# A nanobody against a CENP-V/GFA domain-containing protein

The target was a CENP-V/GFA domain-containing protein from Rhodobacterales.

Target sequence: MQGQCLCGDVKVSFEPVEDKLGACHCAMCRRWTGSAFLEIDAKPGTLEYDGPVKVYASSEWAERAWCDSCGTTLWYHLTLPGHDYYSMSAGLVDDAGGLELKTEIYIDVKPGGYAFAGNHERKTKAEVEAGFAAFVEGAQI

Starting nanobody (VHH), numbered sequentially along the chain: QLQLVESGGGLVQAGGSMRLSCAASRNLENFIIGWHRQAPGKQRELVAKILSSLSNSADSVKGRFTISRDNTKNTVYLQMNSLKVEDTAVYYCAALYLSSYDVYWGQGTQVTVSS

The two are predicted to dock like this:
């Protein structure tokens, strides 16, 4: 997949893990993007980019990036050691017209005034965090 | 869809060793994989996980249990050494798919450590 920011200064290329869209409704994604974060997951090791990228460590586990020139949302990056997981903003991609929305996460904290159509999986904050915590933190004991 | 099948469980004497296998129905490229166990009357607990090239074991089994993977066979292993009676449990392979946060579980394999 090929894509760019609004001003064209940032250019990206990546292979998707699957030909699917995801949506995150969490408060960080809504504050960061202004709405749901619609994303395509990049296959590990396949993201290549050029241009002015600004990065913010948004949590212990995550970085969020945007174009430093125009502010276009670029990606979420999971920063676990030895990990190369990027969720790319679907809005960057030149042609996303064949992609179906397959998963919504943090559905219970989505603003009530809108909804995405479709019969796909919807996960609550509790479901996402329980799964993630079981694998990220659980081996400490 | 992902299917996980555990094998290699059984009866072993205390101080012995055993290797569990978890065969996956597809490539595990974008997954966190873990071994969990559930002893009788206890909650299920993570004992080891592997994420890409990095592995970690729980403190209760640290130095005794090692998780590893073979990407050419879509298989994850749990090597268990210096087994103790308290290691007796059903052992489950689990996977977290990072694209969707779906969690997949195997059916479990019984490990019984006799004194």
């Amino acid at each position: 997949m090929q894509g760019q920011c609004l001003c064209g200064d940032v250019k990206v290329s990546f292979e998707p893990v699957e030909d699917k869209l995801g949506a995150c409704h969490c408060a960080m994604c809504r504050r960061w993007t202004g709405s749901a974060f619609l994303e395509i997951d990049a296959k590990p090791g396949t993201l290549e980019y050029d241009g002015p990228v600004k990065v913010y460590a948004s949590s212990e586990w995550a970085e969020r990036a945007w174009c430093d020139s125009c502010g276009t949302t670029l990606w979420y990056h999971l920063t676990l050691p030895g990990h190369d997981y990027y969720s790319m903003s679907a809005g960057l991609v030149d042609d996303a017209g064949g992609l179906e929305l397959k998963t919504e996460i943090y559905i219970d904290v989505k603003p009530g005034g809108y909804a995405f159509a479709g019969n796909h999986e919807r996960k609550t904050k509790a479901e996402v965090e329980a799964g993630f915590a079981a694998f990220v933190e659980g081996a400490q004991i | 869809q992902l299917q996980l099948v555990e094998s290699g469980g059984g009866l072993v004497q205390a101080g012995g060793s055993m290797r569990l296998s978890c065969a996956a129905s597809r490539n595990l490229e974008n997954f966190i994989i873990g071994w969990h166990r559930q002893a009788p009357g206890k909650q299920r607990e993570l004992v080891a996980k592997i994420l890409s090239s990095l592995s970690n074991s729980a403190d209760s089994v640290k130095g005794r249990f090692t998780i590893s993977r073979d990407n050419t066979k879509n298989t994850v292993y749990l090597q268990m050494n210096s087994l103790k009676v308290e290691d007796t449990a059903v052992y489950y392979c689990a996977a977290l798919y990072l694209s969707s946060y779906d969690v997949y579980w195997g059916q479990g394999t019984q490990v019984t450590v006799s004194s």

All structures and all effects of sequence changes were inferred from computed predictions, not measured.

## The CDR2 edge

The first candidate carried S55T, in the binder's CDR2 loop. Per the model, binding moved neither up nor down to any real extent relative to the starting design. Neither serine nor threonine kept a consistent contact with the target, so the added methyl group probably had little to act on. The starting design remained the running best.

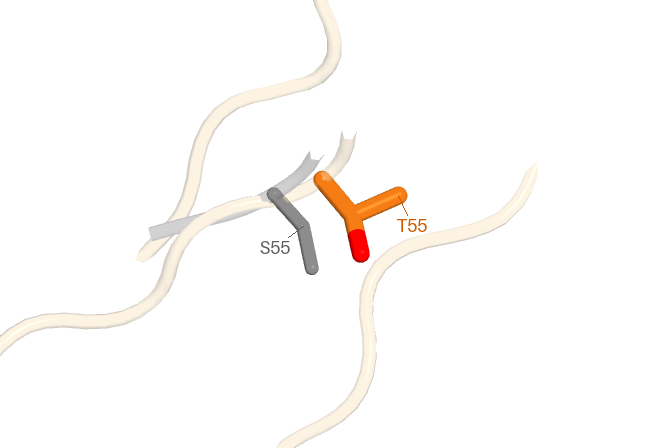
S55T, with no target residue near enough to draw; close-ups show the old side chain in gray, the new one in orange and target residues in blue. Here and below, any dashes link polar atoms that lie close in one sampled model; some don't hold up in repeat predictions, and the text doesn't count them.

Consider N56W, one position along. Predicted affinity was raised, and this candidate became the running best. The asparagine had no stable partner, whereas the tryptophan lay against target E137 and hydrogen-bonded to it, as a broad ring with an NH donor can. The binder also shifted: its I32 and K49 reached target H83, and its R26 lost a salt bridge to target E18. The gain may have owed as much to this new pose as to the ring's own contacts.

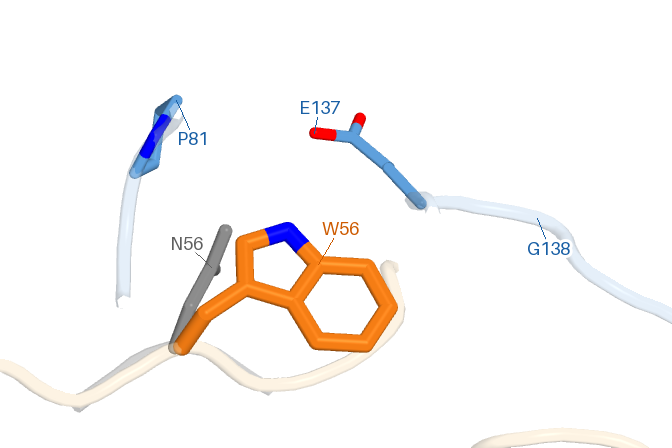
N56W with target P81, E137 and G138, the old binder laid onto the new pose.

## CDR3 and the target's helical face

The next candidate combined W56D with Y101G in CDR3. With both present, the binder's modelled hold stayed about the same, and neither was kept. The aspartate put a negative charge near target E137, while the glycine gave up the tyrosine's packing against target I105, V128 and F132. Both changes looked costly, and the contacts did not fully explain the tolerance, although the restored salt bridge from binder R26 to target E18 may have compensated.

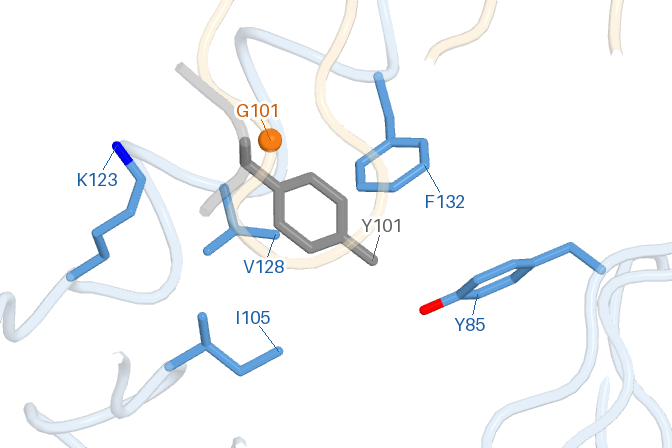
Y101G with target Y85, I105, K123, V128 and F132.

The candidate with S99W and Y101L, both in CDR3, was predicted to associate far less readily than the running best and was dropped. Binder S99 had only grazed target K20, D41 and T103, while Y101 had rested on the hydrophobic patch around target V128. The variant could not be placed reliably, so its contacts were unknown. A bulky ring may have fitted poorly among the polar neighbours of position 99, but the leucine could also have contributed.

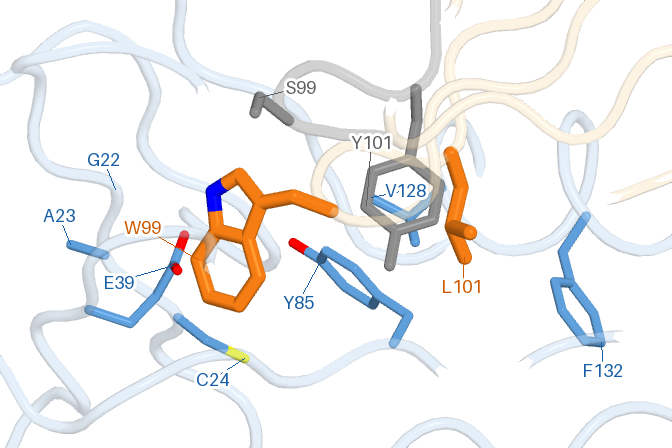
S99W and Y101L with target residues including E39, Y85, V128 and F132.

After I32Y in CDR1 and D102R in CDR3, computed binding moved downward, and the running best stood. Binder I32 had touched target H83 and F135. Binder D102 had formed a salt bridge with target K123, while also lying near target E121. Arginine would turn the attraction to the lysine into repulsion, and tyrosine would need more room than isoleucine. Without a trustworthy pose, neither explanation could be preferred.

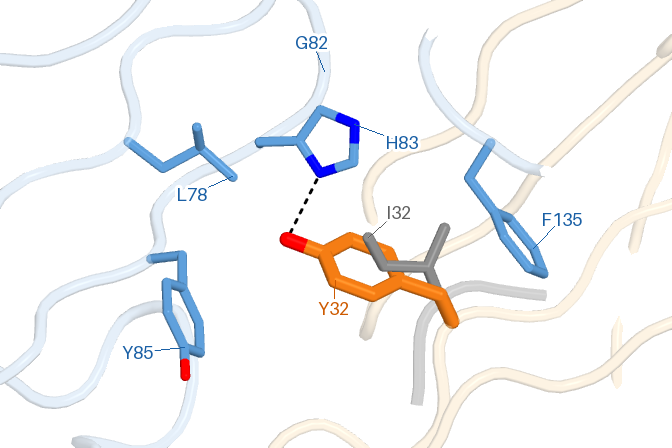
I32Y with target L78, G82, H83, Y85 and F135.

Take G34W in CDR1 together with Y101S. Predicted affinity was sharply lowered relative to the running best, and the pair was discarded. Binder G34 had sat at the fringe of target F135, where swapping the smallest residue for the largest could plausibly cause crowding. Serine also removed the aromatic ring at binder position 101. The model settled on no dependable arrangement, so crowding remained a guess.

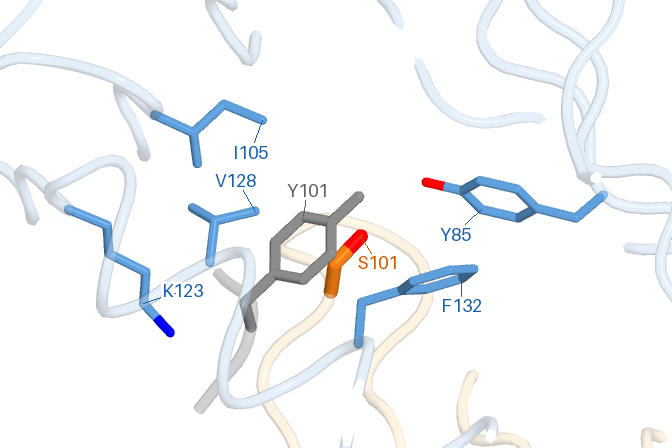
Y101S with target Y85, I105, K123, V128 and F132.

With L96I and S99Y present in CDR3, the binder's hold was predicted to loosen, and neither was carried forward. Binder L96 had nestled against G131, F132 and F135 on the target's helix. Isoleucine is similarly hydrophobic but branches nearer the backbone, which might have spoiled that fit. Tyrosine again brought a large ring to position 99, beside polar target residues. The pose was uncertain, and the two effects could not be separated.

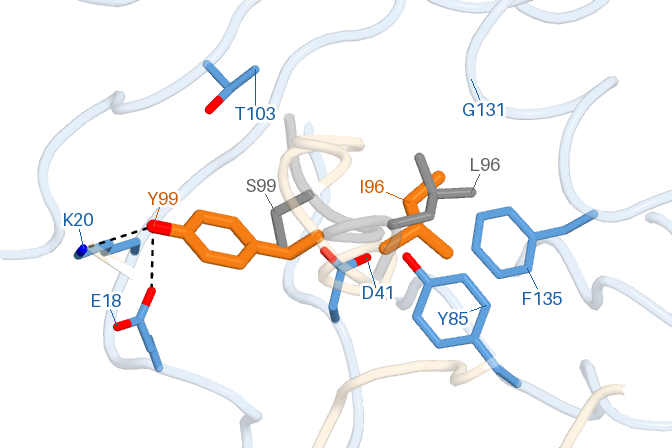
L96I and S99Y with target residues including K20, D41, T103, G131 and F135.

## CDR2 and CDR1 beside the target's loops

The candidate bearing L51Y and S52F in CDR2 was predicted to associate more readily than the running best, and took its place. Binder L51 had contacted target G82, H83 and Y85, and the tyrosine now lay against P44 and Y85. Binder S52 had reached only target P44, whereas the phenylalanine also covered V17 and K43. Aromatic rings pack well on proline, valine and the hydrocarbon stretch of lysine, so broader nonpolar contact was a likely cause, though neither replacement was tested alone. Elsewhere, binder S99 gained a backbone hydrogen bond to target T103.

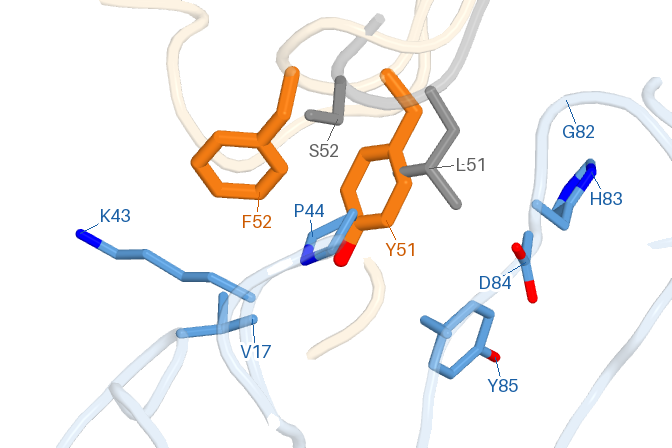
L51Y and S52F with target residues including V17, K43, P44, H83 and Y85.

Per the model, I32L left binding about level with the new running best, and it was not adopted. Leucine met the same target residues as isoleucine, H83 and F135, suggesting that this spot accepted either branching pattern. Binder framework residues R44 and W105 lost touch with target I141 at no evident cost.

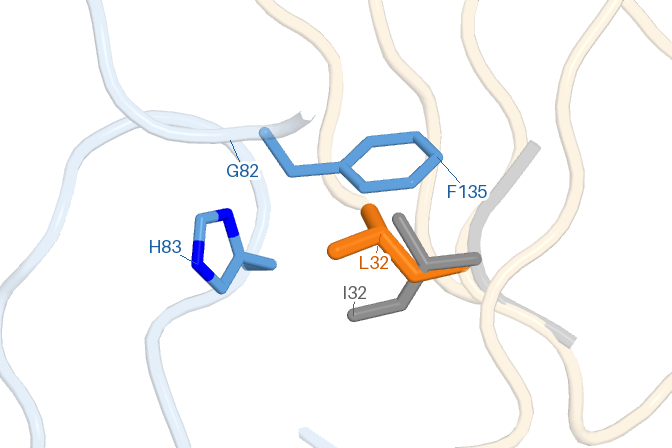
I32L with target G82, H83 and F135.

## CDR3 beside the target's strands

Consider S100N with Y101G. Predicted affinity was neither clearly raised nor lowered, so the running best was unchanged. Binder S100 had only skimmed the surface, while the asparagine hydrogen-bonded to target E121 and lay against E121 and K123. Glycine again surrendered the packing on target I105, V128 and F132. The new polar contact may have offset that loss, or the tyrosine may have mattered less than its contacts suggested, since its removal had now been tolerated twice.

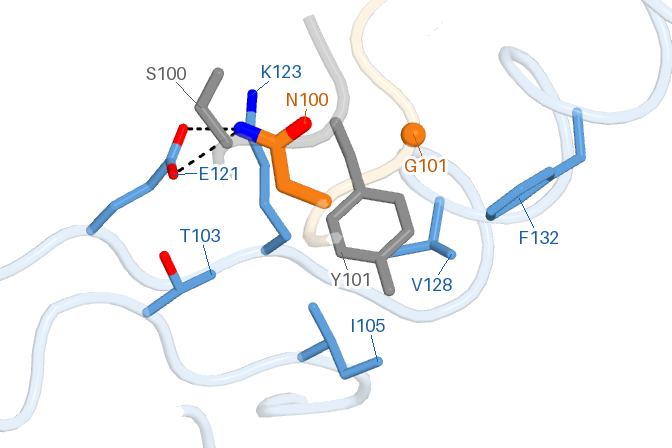
S100N and Y101G with target T103, I105, E121, K123, V128 and F132.

When G34D and D102I were both present, the modelled hold loosened greatly, and the candidate was set aside. Aspartate introduced a charge where binder G34 had bordered the nonpolar ring of target F135, and isoleucine could not keep the salt bridge to target K123. No reliable pose emerged. Both positions had now appeared in two unfavourable candidates, but always alongside another replacement, so their separate costs were unknown.

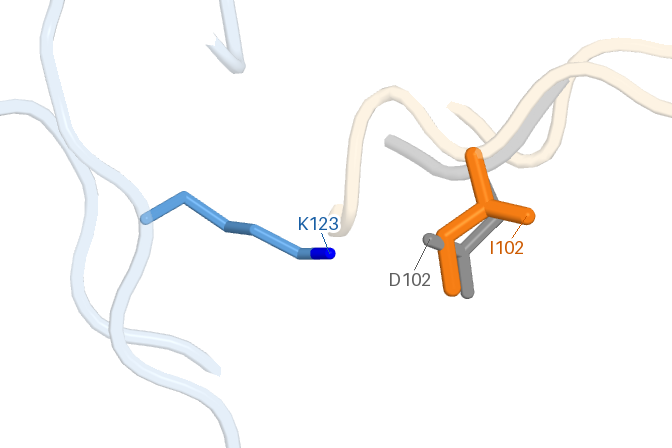
D102I with target K123, the variant laid onto the earlier design's pose.

## Between the target's H83 loop and F135 helix

The I32F candidate was predicted to associate about as readily as the running best and was not kept. Phenylalanine preserved the contacts with target H83 and F135 and extended to Y85, while binder L54 slipped away from target G82. Position 32 evidently had room for a ring, which made size alone a weaker explanation for the earlier result with I32Y and D102R.

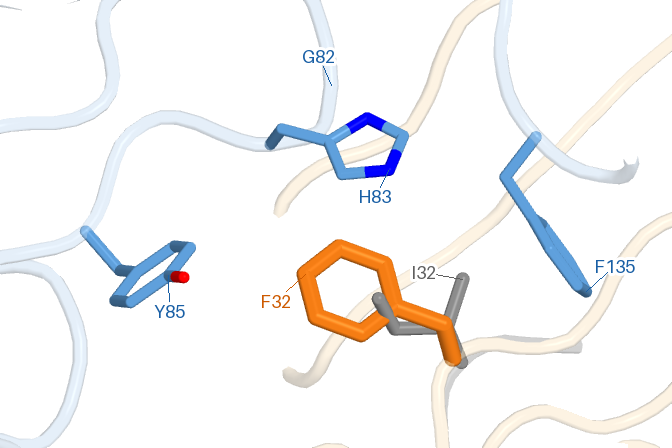
I32F with target G82, H83, Y85 and F135.

Take W56T, back in CDR2. Relative to the running best, predicted affinity was neither raised nor lowered appreciably, and the tryptophan stayed. Binder W56 had still leaned on target E137, though no longer with a hydrogen bond, whereas threonine only grazed target P81 and G82. By this stage the large ring appeared dispensable.

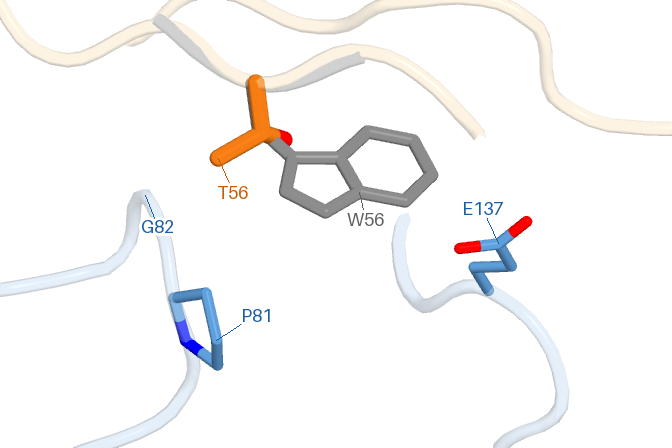
W56T with target P81, G82 and E137.

After K49Y in CDR2 and A95P in CDR3, computed binding barely moved, and the running best stayed. Binder K49 had hydrogen-bonded to target H83 and to the backbone of P81 and F135. Tyrosine retained the P81 bond and rested its ring against H83 and F135, perhaps an even trade of polar contact for packing. Binder A95 had only brushed target F135, and the proline made no lasting contact. In the framework, binder H36 settled against target F135 and binder L46 formed a backbone hydrogen bond with target E137, without a net predicted gain.

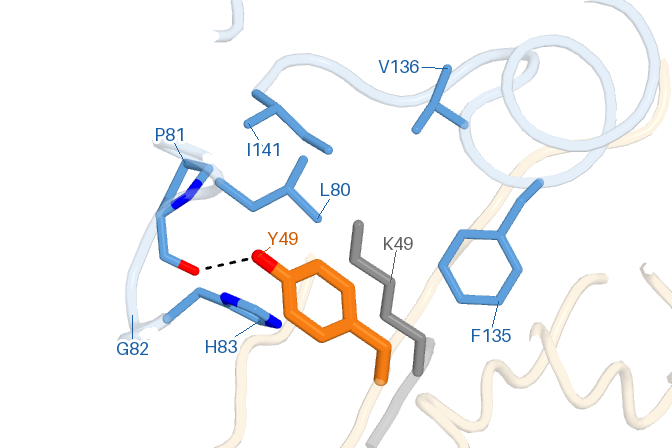
K49Y with target residues including P81, G82, H83 and F135.

## CDR2 along target P44 and the P81 to D84 loop

With F52G and W56D present, the binder's hold was predicted to loosen greatly, and both were dropped. Glycine abandoned the packing on target V17, K43 and P44, and aspartate left target E137 and scarcely reached P81. Because earlier candidates had tolerated threonine or aspartate at position 56, losing the ring of binder F52 was the likelier cause, although it was not isolated.

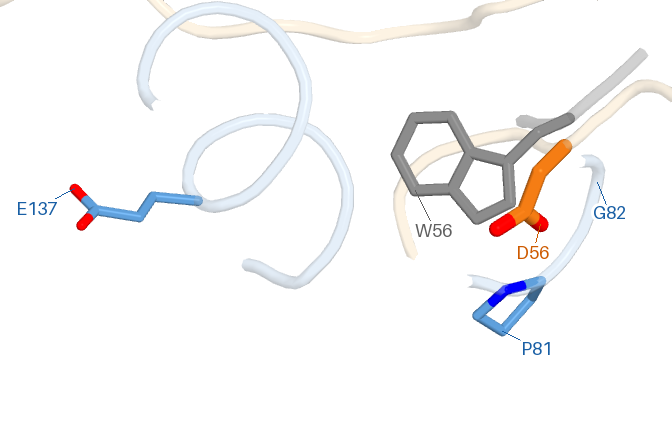
W56D with target P81, G82 and E137.

The candidate with I32L and L54S was predicted to associate more readily than the running best and replaced it. Binder L32 kept the contacts with target H83 and F135. Binder L54 had lain against target P44, G82, H83 and D84, whereas serine hydrogen-bonded to the backbone of G82, H83 and D84. Since I32L alone had changed little, the gain pointed to L54S, possibly helped by its partner. A small hydroxyl can satisfy exposed loop backbone in a way that leucine cannot. Binder E29 also gained a salt bridge with target K43.

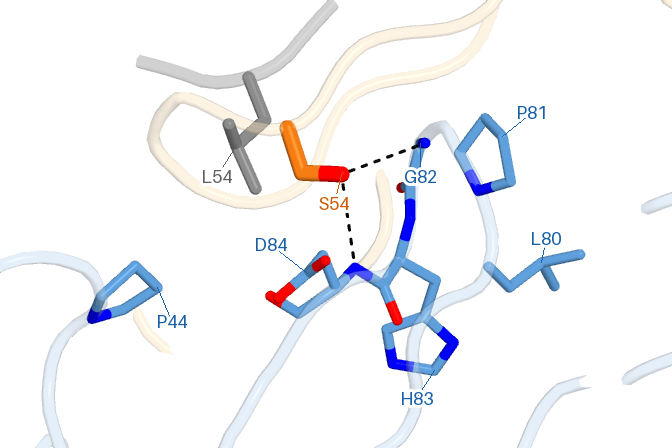
L54S with target P44, L80, P81, G82, H83 and D84.

## The interface as a whole

The overall best design carried I32L, L51Y, S52F, L54S and N56W. It was predicted to bind far better than the start, with a confidently modelled interface.

Final sequence: QLQLVESGGGLVQAGGSMRLSCAASRNLENFLIGWHRQAPGKQRELVAKIYFSSSWSADSVKGRFTISRDNTKNTVYLQMNSLKVEDTAVYYCAALYLSSYDVYWGQGTQVTVSS

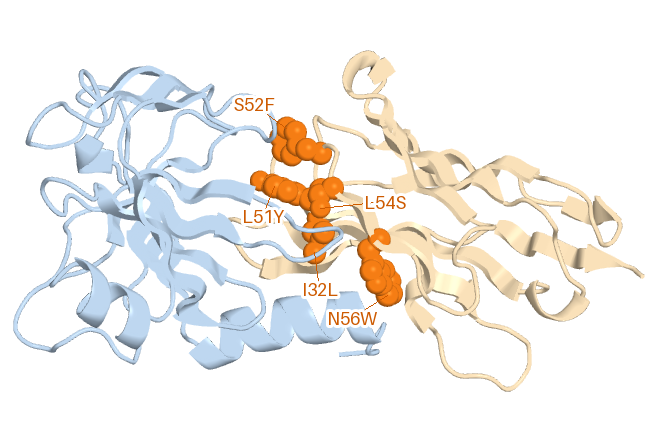
The final complex, with the target pale blue, the binder pale orange and the side chains that differ from the start as orange spheres.

The predictions favoured a CDR2 with aromatic side chains at positions 51 and 52, covering target V17, K43, P44 and Y85, and a small hydrogen-bonding residue at 54 against the backbone of target G82 to D84. Tryptophan at 56 was favoured when introduced but later appeared replaceable. Around target F135, the favoured designs kept hydrophobic side chains at binder positions 32, 46 and 96, with isoleucine, leucine and phenylalanine about equivalent at 32. Binder Y101 covered a hydrophobic patch, yet candidates with glycine there held level.

On the evidence of paired replacements only, the predictions favoured avoiding bulk or charge at binder position 34, large rings at 99, loss of the aspartate at 102 and removal of the ring at 52.